# Nanobody substitutions against a DUF3718 protein

## The starting design

The starting design was a 121-residue nanobody (VHH) with no well-defined position on its target, a DUF3718 domain-containing protein from Chromatiaceae. All structures and binding outcomes here came from computation, not experiment.

Target sequence: MRVAWMGLALAATPALAQLALQAFEIVLARAGVSCDAIDRTQPIGTASSGDTLVAVACKNGERQVVRIHKNNSVSYMTTCSELKTRTGIACFENQ

Starting nanobody: QVQLVESGGGLVQAGGSLRLSCAASGFYEFDLENRWYRQAPGKEREWVAAIEWNGREAYYADSVKGRFTISRDNAKNTVYLQMNSLKPEDTAVYYCNVKLKTTDFRYEYYWGQGTQVTVSA

Modelled complex:
Amino acid sequence: MRVAWMGLALAATPALAQLALQAFEIVLARAGVSCDAIDRTQPIGTASSGDTLVAVACKNGERQVVRIHKNNSVSYMTTCSELKTRTGIACFENQ
Amino acid sequence: QVQLVESGGGLVQAGGSLRLSCAASGFYEFDLENRWYRQAPGKEREWVAAIEWNGREAYYADSVKGRFTISRDNAKNTVYLQMNSLKPEDTAVYYCNVKLKTTDFRYEYYWGQGTQVTVSA
């Protein structure tokens, strides 16, 4: 699924923002990650592959990282805690 | 004991380039994770870039994406930050950070003393 980047580019329309959230929900569900509802998202950086990393905070307290690939497809990457452990990247500034 | 020495900072005009180096010595572990942070006066330290121990993938803050490149030379135990198209807002003390996995499966974090980068308009 291809989605508009919600961070720096700002969502252009409510429909595009809703499609992006639906894509995140689908990939989290396919990964077996418990996420009752997405509370917020935040772009957190770019991989050397060109993929954008997006932090996803769920209302149930889960914090996850998804990748938006250059073709706008979305995949699950890892948890926020594992990303911090491996790279030092914080998902949310006040972590 | 692990020691990190940053170098390559200095004064440069906007649009210019600098290459920072972080030379590591005194470590005995294999799984090094390397990162660059920066801290401007009156601001909190912020993450800039990271490279995985195997060199396969690197990560960049959006503010430096496309301008900065992190790389490593394992033979020299040195990590580089190539900074191109520098802007006055890149002015900061730049810190090298290494996360080391010890033989008892704990993580230890080491910081350099920092190197000043000043970008004039």

Numbering runs sequentially along each chain, without an antibody scheme. Substitutions always refer to the nanobody, and each round was compared with the working design, the best found up to then.

## CDR2 and its neighbouring loops

Round 1 combined E57D+Y59F in CDR2 with Y107A in CDR3, shortening an acid and trimming two tyrosines. None of the old residues had an assignable contact. The set was predicted to be deleterious, and the nanobody remained unplaced.

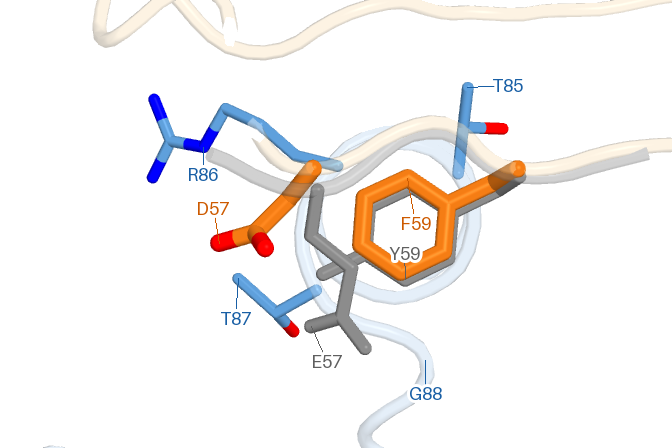
Y59F and E57D near target T85 to G88, with the old binder overlaid on the new pose (old side chains gray, new orange, target blue). The close-ups each come from a single predicted structure, whose polar contacts are dashed; a bond that most other predictions lack is treated as absent in the text.

Round 2, A58G+Y59G+Y107K, again changed residues without known partners. It came out behind in the prediction, with no defined pose. Two adjacent glycines may have loosened CDR2.

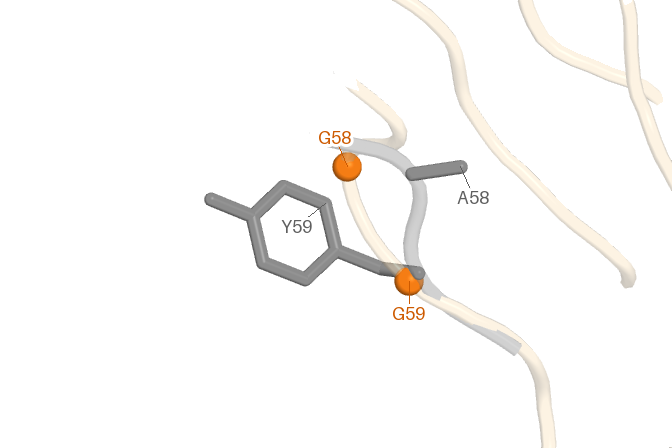
Y59G and A58G, old binder overlaid on the new pose, with no target residue near enough to draw.

Round 3 put larger side chains at two unplaced CDR2 positions through E57Y+A58L. The pair was predicted to be harmful, and the added bulk found no reliable site.

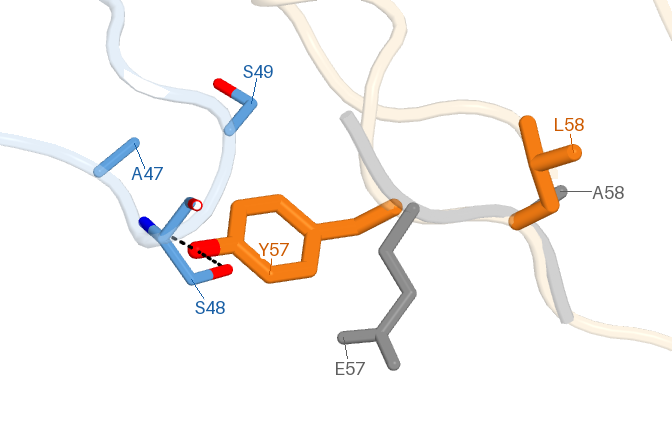
E57Y and A58L near target A47, S48 and S49, with the old binder overlaid on the new pose.

In round 4, E52Y+K99N removed an acid from CDR2 and a base from CDR3, neither with an established partner. The variant fell behind in the prediction, with no trustworthy contacts to explain why.

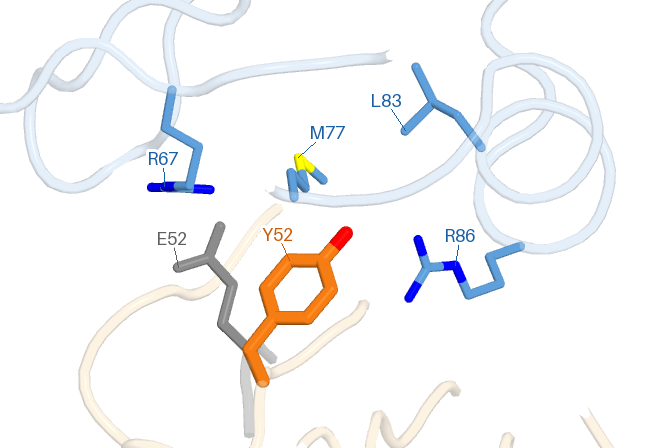
E52Y near target R67, M77, L83 and R86, with the old binder overlaid on the new pose.

Round 5 changed unplaced residues in all three loops with R35E+Y59D+K99R+Y107F. This shift toward negative charge was predicted to be deleterious and left the pose uncertain.

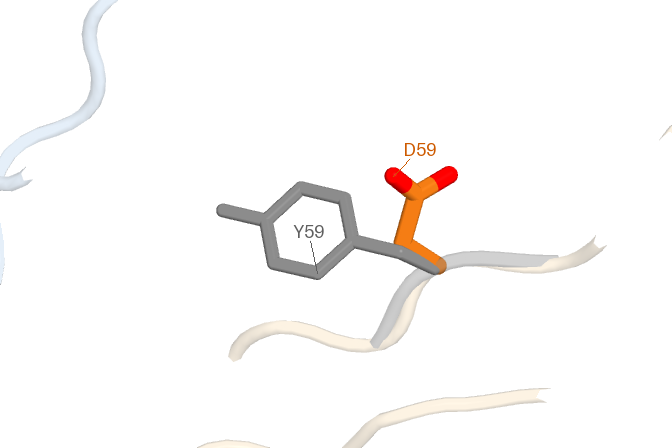
Y59D, old binder overlaid on the new pose, with no target residue in range.

Round 6, R35Q+A50M+R56K+E57I, removed two charges and enlarged an alanine, all at positions without known contacts. The prediction put it behind, again with no settled binding mode.

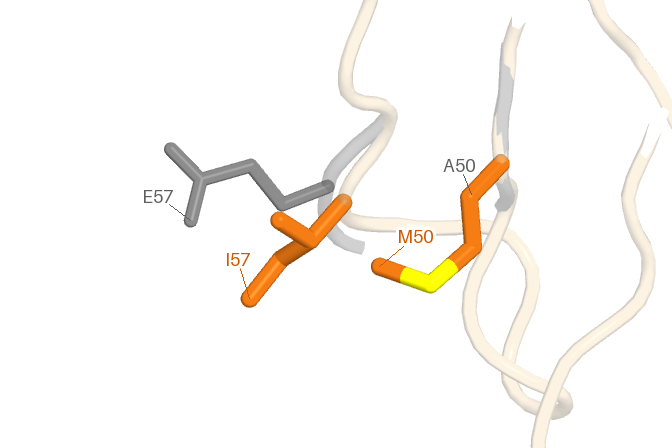
E57I and A50M, old binder overlaid on the new pose, with no target residue close by.

Round 7 flanked a charge reversal with two conservative changes in R35K+E57K+Y107F. The old residues had no defined partners. The combination was predicted to be harmful, and their replacements found none either.

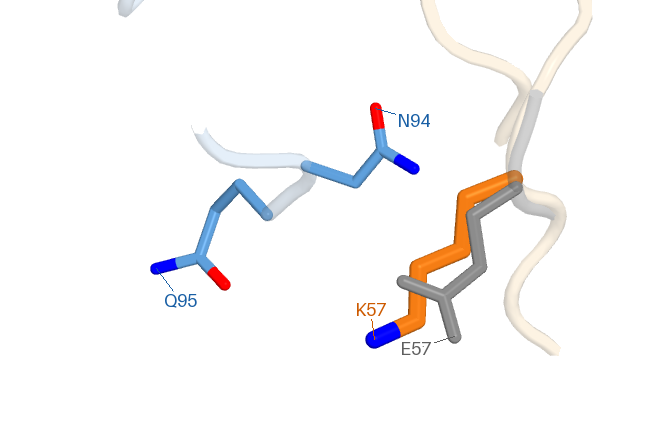
E57K near target N94 and Q95, with the old binder overlaid on the new pose.

## Combinations involving CDR1 and CDR2

Round 8 introduced E33R+E52S+Y59P+Y107V, replacing two acids and two aromatic residues of unknown role. It came out behind in the prediction and stayed unplaced. The proline may have strained the backbone, though its effect was not isolated.

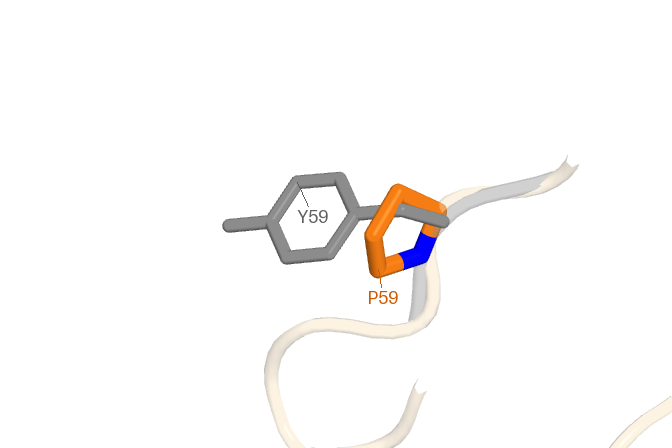
Y59P, old binder overlaid on the new pose, with no target residue near enough to show.

Round 9 made two unplaced CDR2 residues more polar with A58S+Y59D. The pair was predicted to be deleterious and yielded no reliable pose. Every set replacing Y59 had so far lost, although always with other substitutions present.

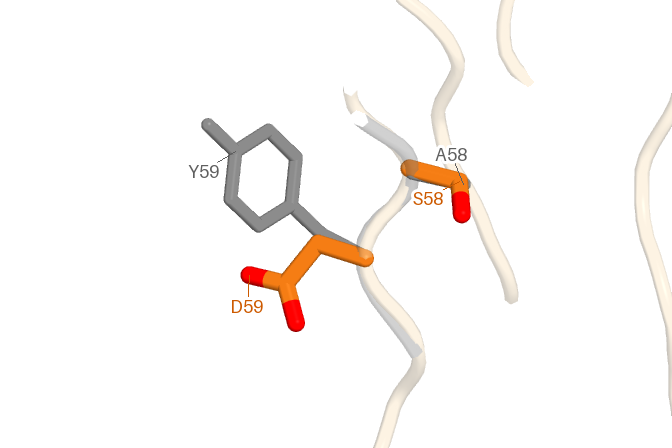
Y59D and A58S, old binder overlaid on the new pose, with no target residue in range.

Round 10 applied E33A+E57F+K99Y+R106K to four charged residues without assigned contacts. The predicted effect was harmful, and the pose stayed uncertain. The starting sequence was still the working design.

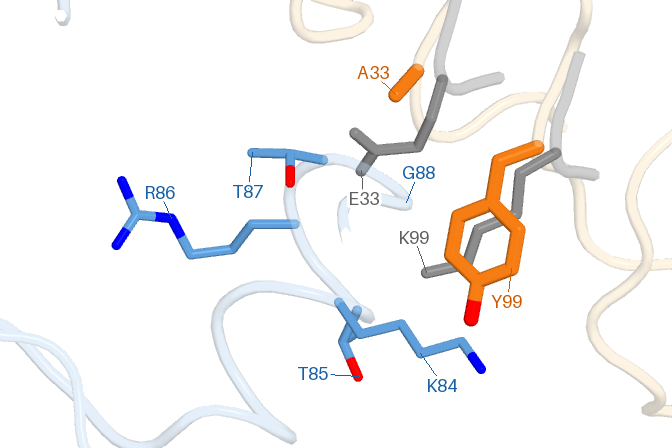
E33A and K99Y near target K84 to G88, with the old binder overlaid on the new pose.

Round 11, E33A+W53S+G55D, removed an acid from CDR1, shrank a tryptophan and added an acid to CDR2. None of the three originals had a known partner. The set was predicted to be strongly beneficial and became the working design.

The nanobody now had a defined pose, with A33 resting against T87 in a target helix. S53 and D55 made no consistent contact. Removing bulk may have let the loops approach the helix, but no substitution could take the credit alone, and E33A had also appeared in the losing round 10.

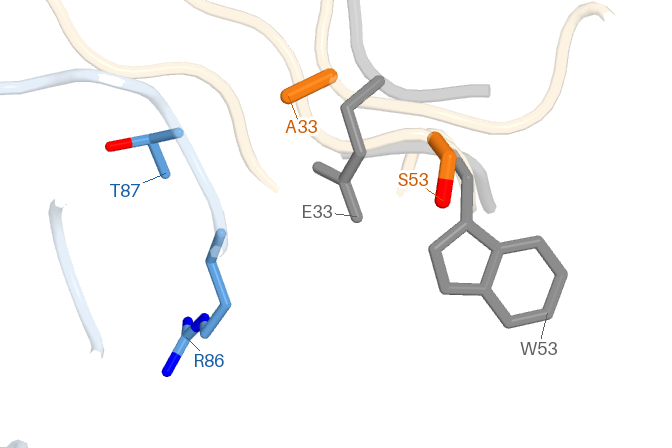
E33A and W53S beside target R86 and T87.

## The face against the target helix

Round 12 made four conservative changes, E52D+N54S+K99R+L100I. Nanobody E52 had formed a salt bridge with target R86 and lain against T87, while K99 had grazed T85. N54 and L100 had no regular partner. The set came out ahead in the prediction and was carried forward.

D52 kept the salt bridge and packed against both R86 and T87. S54 brushed R86, I100 stayed clear, and R99 hydrogen-bonded to the target backbone at T85. The shorter acid may have allowed a closer fit, and arginine is well suited to reaching backbone carbonyls. The gain came despite nanobody A33 losing target T87 and nanobody R35 losing a hydrogen bond to the backbone of target G88.

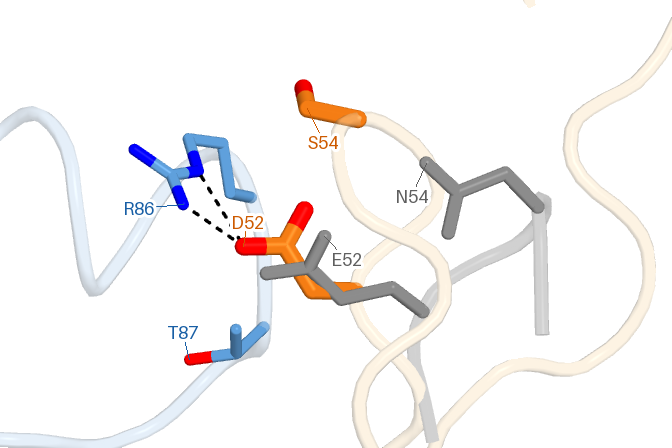
E52D and N54S beside target R86 and T87.

Round 13 tested D55S+Y109D. In the working design, D55 had by now formed a second salt bridge with target R86, and Y109 lightly touched T85. The pair was predicted to be harmful and was dropped.

Neither new residue held a contact. Nanobody A50 and Y59 also lost their packing on target T87, and D62 lost its hydrogen bond to target T46, although R99 gained one to the backbone of target K84. Losing a charged partner for R86 was a plausible cause, since serine cannot form a salt bridge.

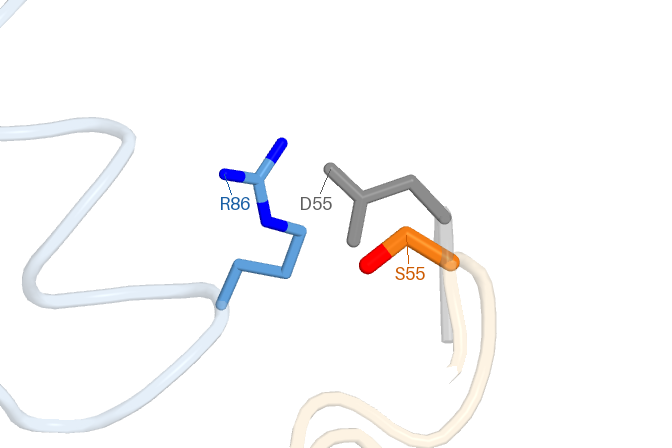
D55S beside target R86.

Round 14 was I51D+D52Q. I51 had no regular target contact, whereas D52 packed on target R86 and T87 and paired with the arginine's charge. The prediction placed this variant far behind, and it was discarded.

No reliable pose remained. Glutamine removed the negative charge facing R86. Position 51 usually points into a nanobody's core, so aspartate there may also have disturbed the fold.

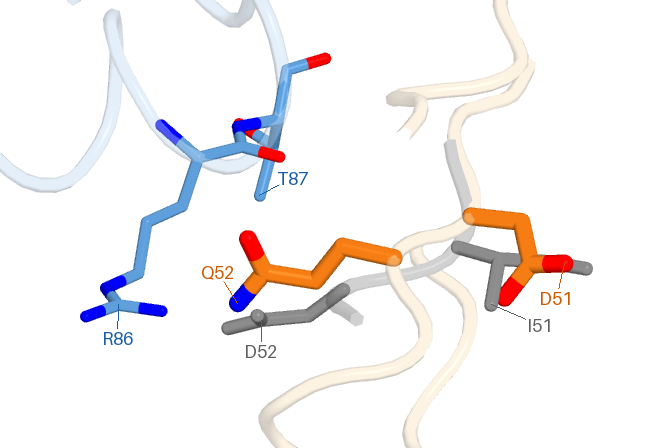
D52Q and I51D with target R86 and T87.

## The target strands and the helix rim

Round 15 introduced S53Q+E57F. S53 had no lasting contact, but E57 packed on target A47, hydrogen-bonded to the side chain and backbone of S49, and formed a salt bridge with R67. The pair was predicted to be deleterious and was not kept.

Q53 found no partner, and F57 merely lay against target S49. Nanobody Y59 gained a hydrogen bond to target R67, apparently too little to compensate. A phenyl ring could not reproduce the glutamate's polar network, which probably explained the loss.

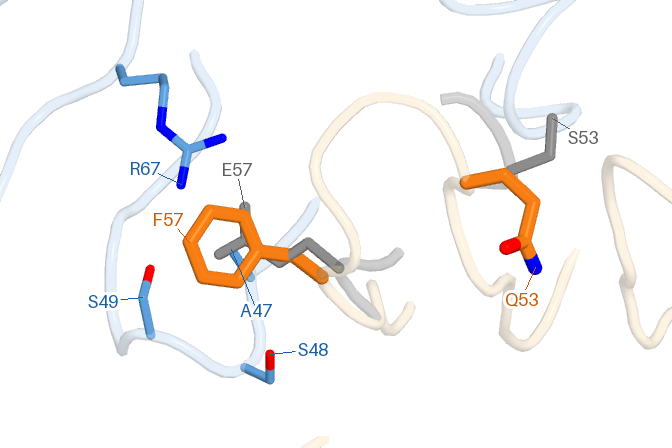
E57F and S53Q with target A47, S48, S49 and R67.

Round 16 combined F30K+S54E. F30 in CDR1 had no consistent target contact, and S54 only skimmed target R86. The pair was predicted to be helpful and became the working design.

K30 remained off the interface, while E54 packed on target R86. Nanobody R35 gained a hydrogen bond to the R86 backbone, and Y59 gained one to target R67. A third acid near R86 may have outweighed the repulsion from target E82, which lay close to E54. A contribution from F30K could not be excluded.

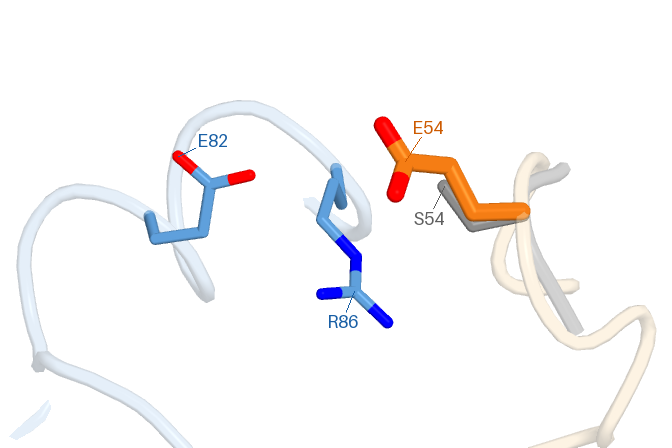
S54E beside target E82 and R86.

Round 17 was D52I+E54R+Y109K. Both acids packed on target R86, with D52 also forming its salt bridge and touching T87, and E54 lying near E82. Y109 no longer had a regular contact. The set was predicted to be strongly deleterious and was rejected.

I52 still packed on R86 and T87 but could not pair charges, and R54 and K109 held no contacts. Nanobody N34 and R35 lost hydrogen bonds to the R86 backbone, and Y37 lost one to the backbone of target G88. Packing alone seemed insufficient here, and a positive side chain at 54 probably suited R86 poorly.

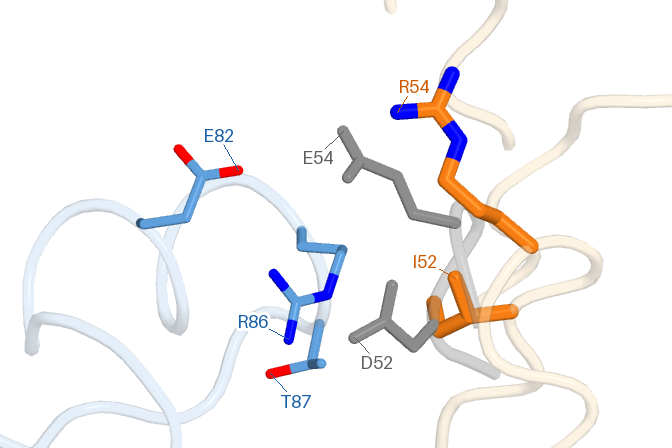
D52I and E54R with target E82, R86 and T87.

## The helix end and the adjoining strands

Round 18 introduced R35H+A50P+R99E+Y109M. R35 had hydrogen-bonded to the target backbone at T85 and R86 and packed on T87 and G88. R99 packed on T85 and bonded to its backbone, A50 touched T87, and Y109 had no steady partner. The variant came out far behind in the prediction and was set aside.

The defined pose disappeared. Carbonyls exposed at a helix end favor positive hydrogen-bond donors, so exchanging the arginines for a short histidine and an acid probably removed important anchors. Proline may also have distorted the strand at position 50.

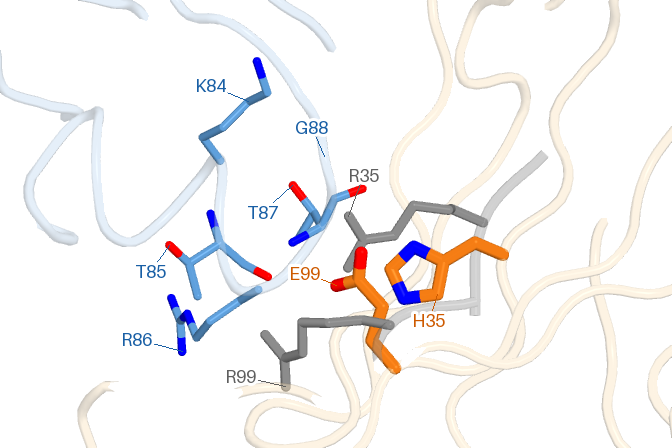
R35H and R99E with target K84 to G88.

Round 19 tested E57D+Y59R. E57 had engaged target A47, S49 and R67. Y59 had packed against target A47, L53, M77, T87 and I89 while hydrogen-bonding to R67. The pair was predicted to be severely harmful and was not adopted.

The nanobody moved to a different pose. D57 had no lasting contact, while R59 bonded to the backbone of target G61 and lay against the like-charged R63. Aspartate may have been too short for the original network, and arginine was probably a poor fit for a largely hydrophobic patch beside R67.

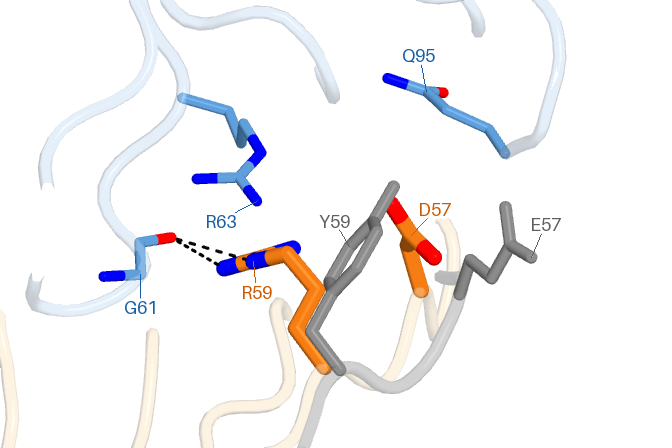
Y59R and E57D with target G61, R63 and Q95, the old binder overlaid on the new pose.

## The resulting complex

The best design overall came from round 16 and carried F30K+E33A+E52D+W53S+N54E+G55D+K99R+L100I relative to the start. It came out far ahead of the starting nanobody in the prediction, with a moderately confident interface.

Final nanobody: QVQLVESGGGLVQAGGSLRLSCAASGFYEKDLANRWYRQAPGKEREWVAAIDSEDREAYYADSVKGRFTISRDNAKNTVYLQMNSLKPEDTAVYYCNVRIKTTDFRYEYYWGQGTQVTVSA

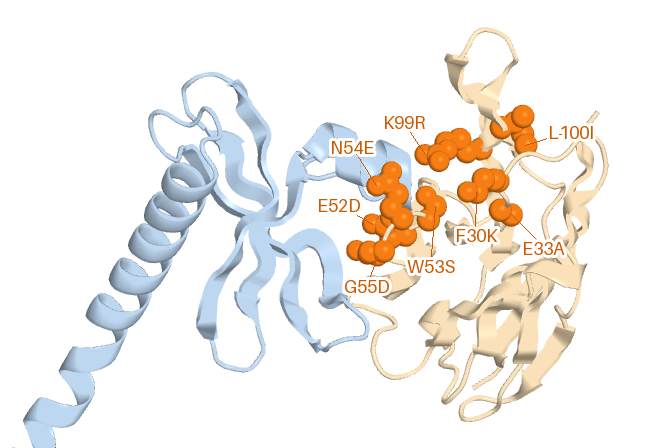
The final complex, with the target pale blue, the nanobody pale orange and side chains that differ from the start as orange spheres.

## What the target wants from a binder

The predictions favored acidic side chains around target R86, with nanobody D52 and D55 forming salt bridges and E54 packing alongside. They also favored hydrogen-bond donors facing the target backbone from T85 to G88, supplied by N34, R35, R99 and the framework residues Y37 and W47. Small A50 fitted against target T87, and Y107 covered T85.

On the strand side, the predictions favored glutamate at 57, reaching target S49 and R67, and tyrosine at 59, whose ring covered the hydrophobic patch while its hydroxyl could reach R67. Nanobody A58 and Y60 paired backbone to backbone with target S48 and T46, and D62 and K65 added hydrogen bonds to T46.

The predictions disfavored sets that neutralized or reversed the acids near target R86, replaced the arginines at 35 and 99, or gave up E57 or Y59. Because every round changed several residues, these preferences were inferences from combinations, with no single position tested alone.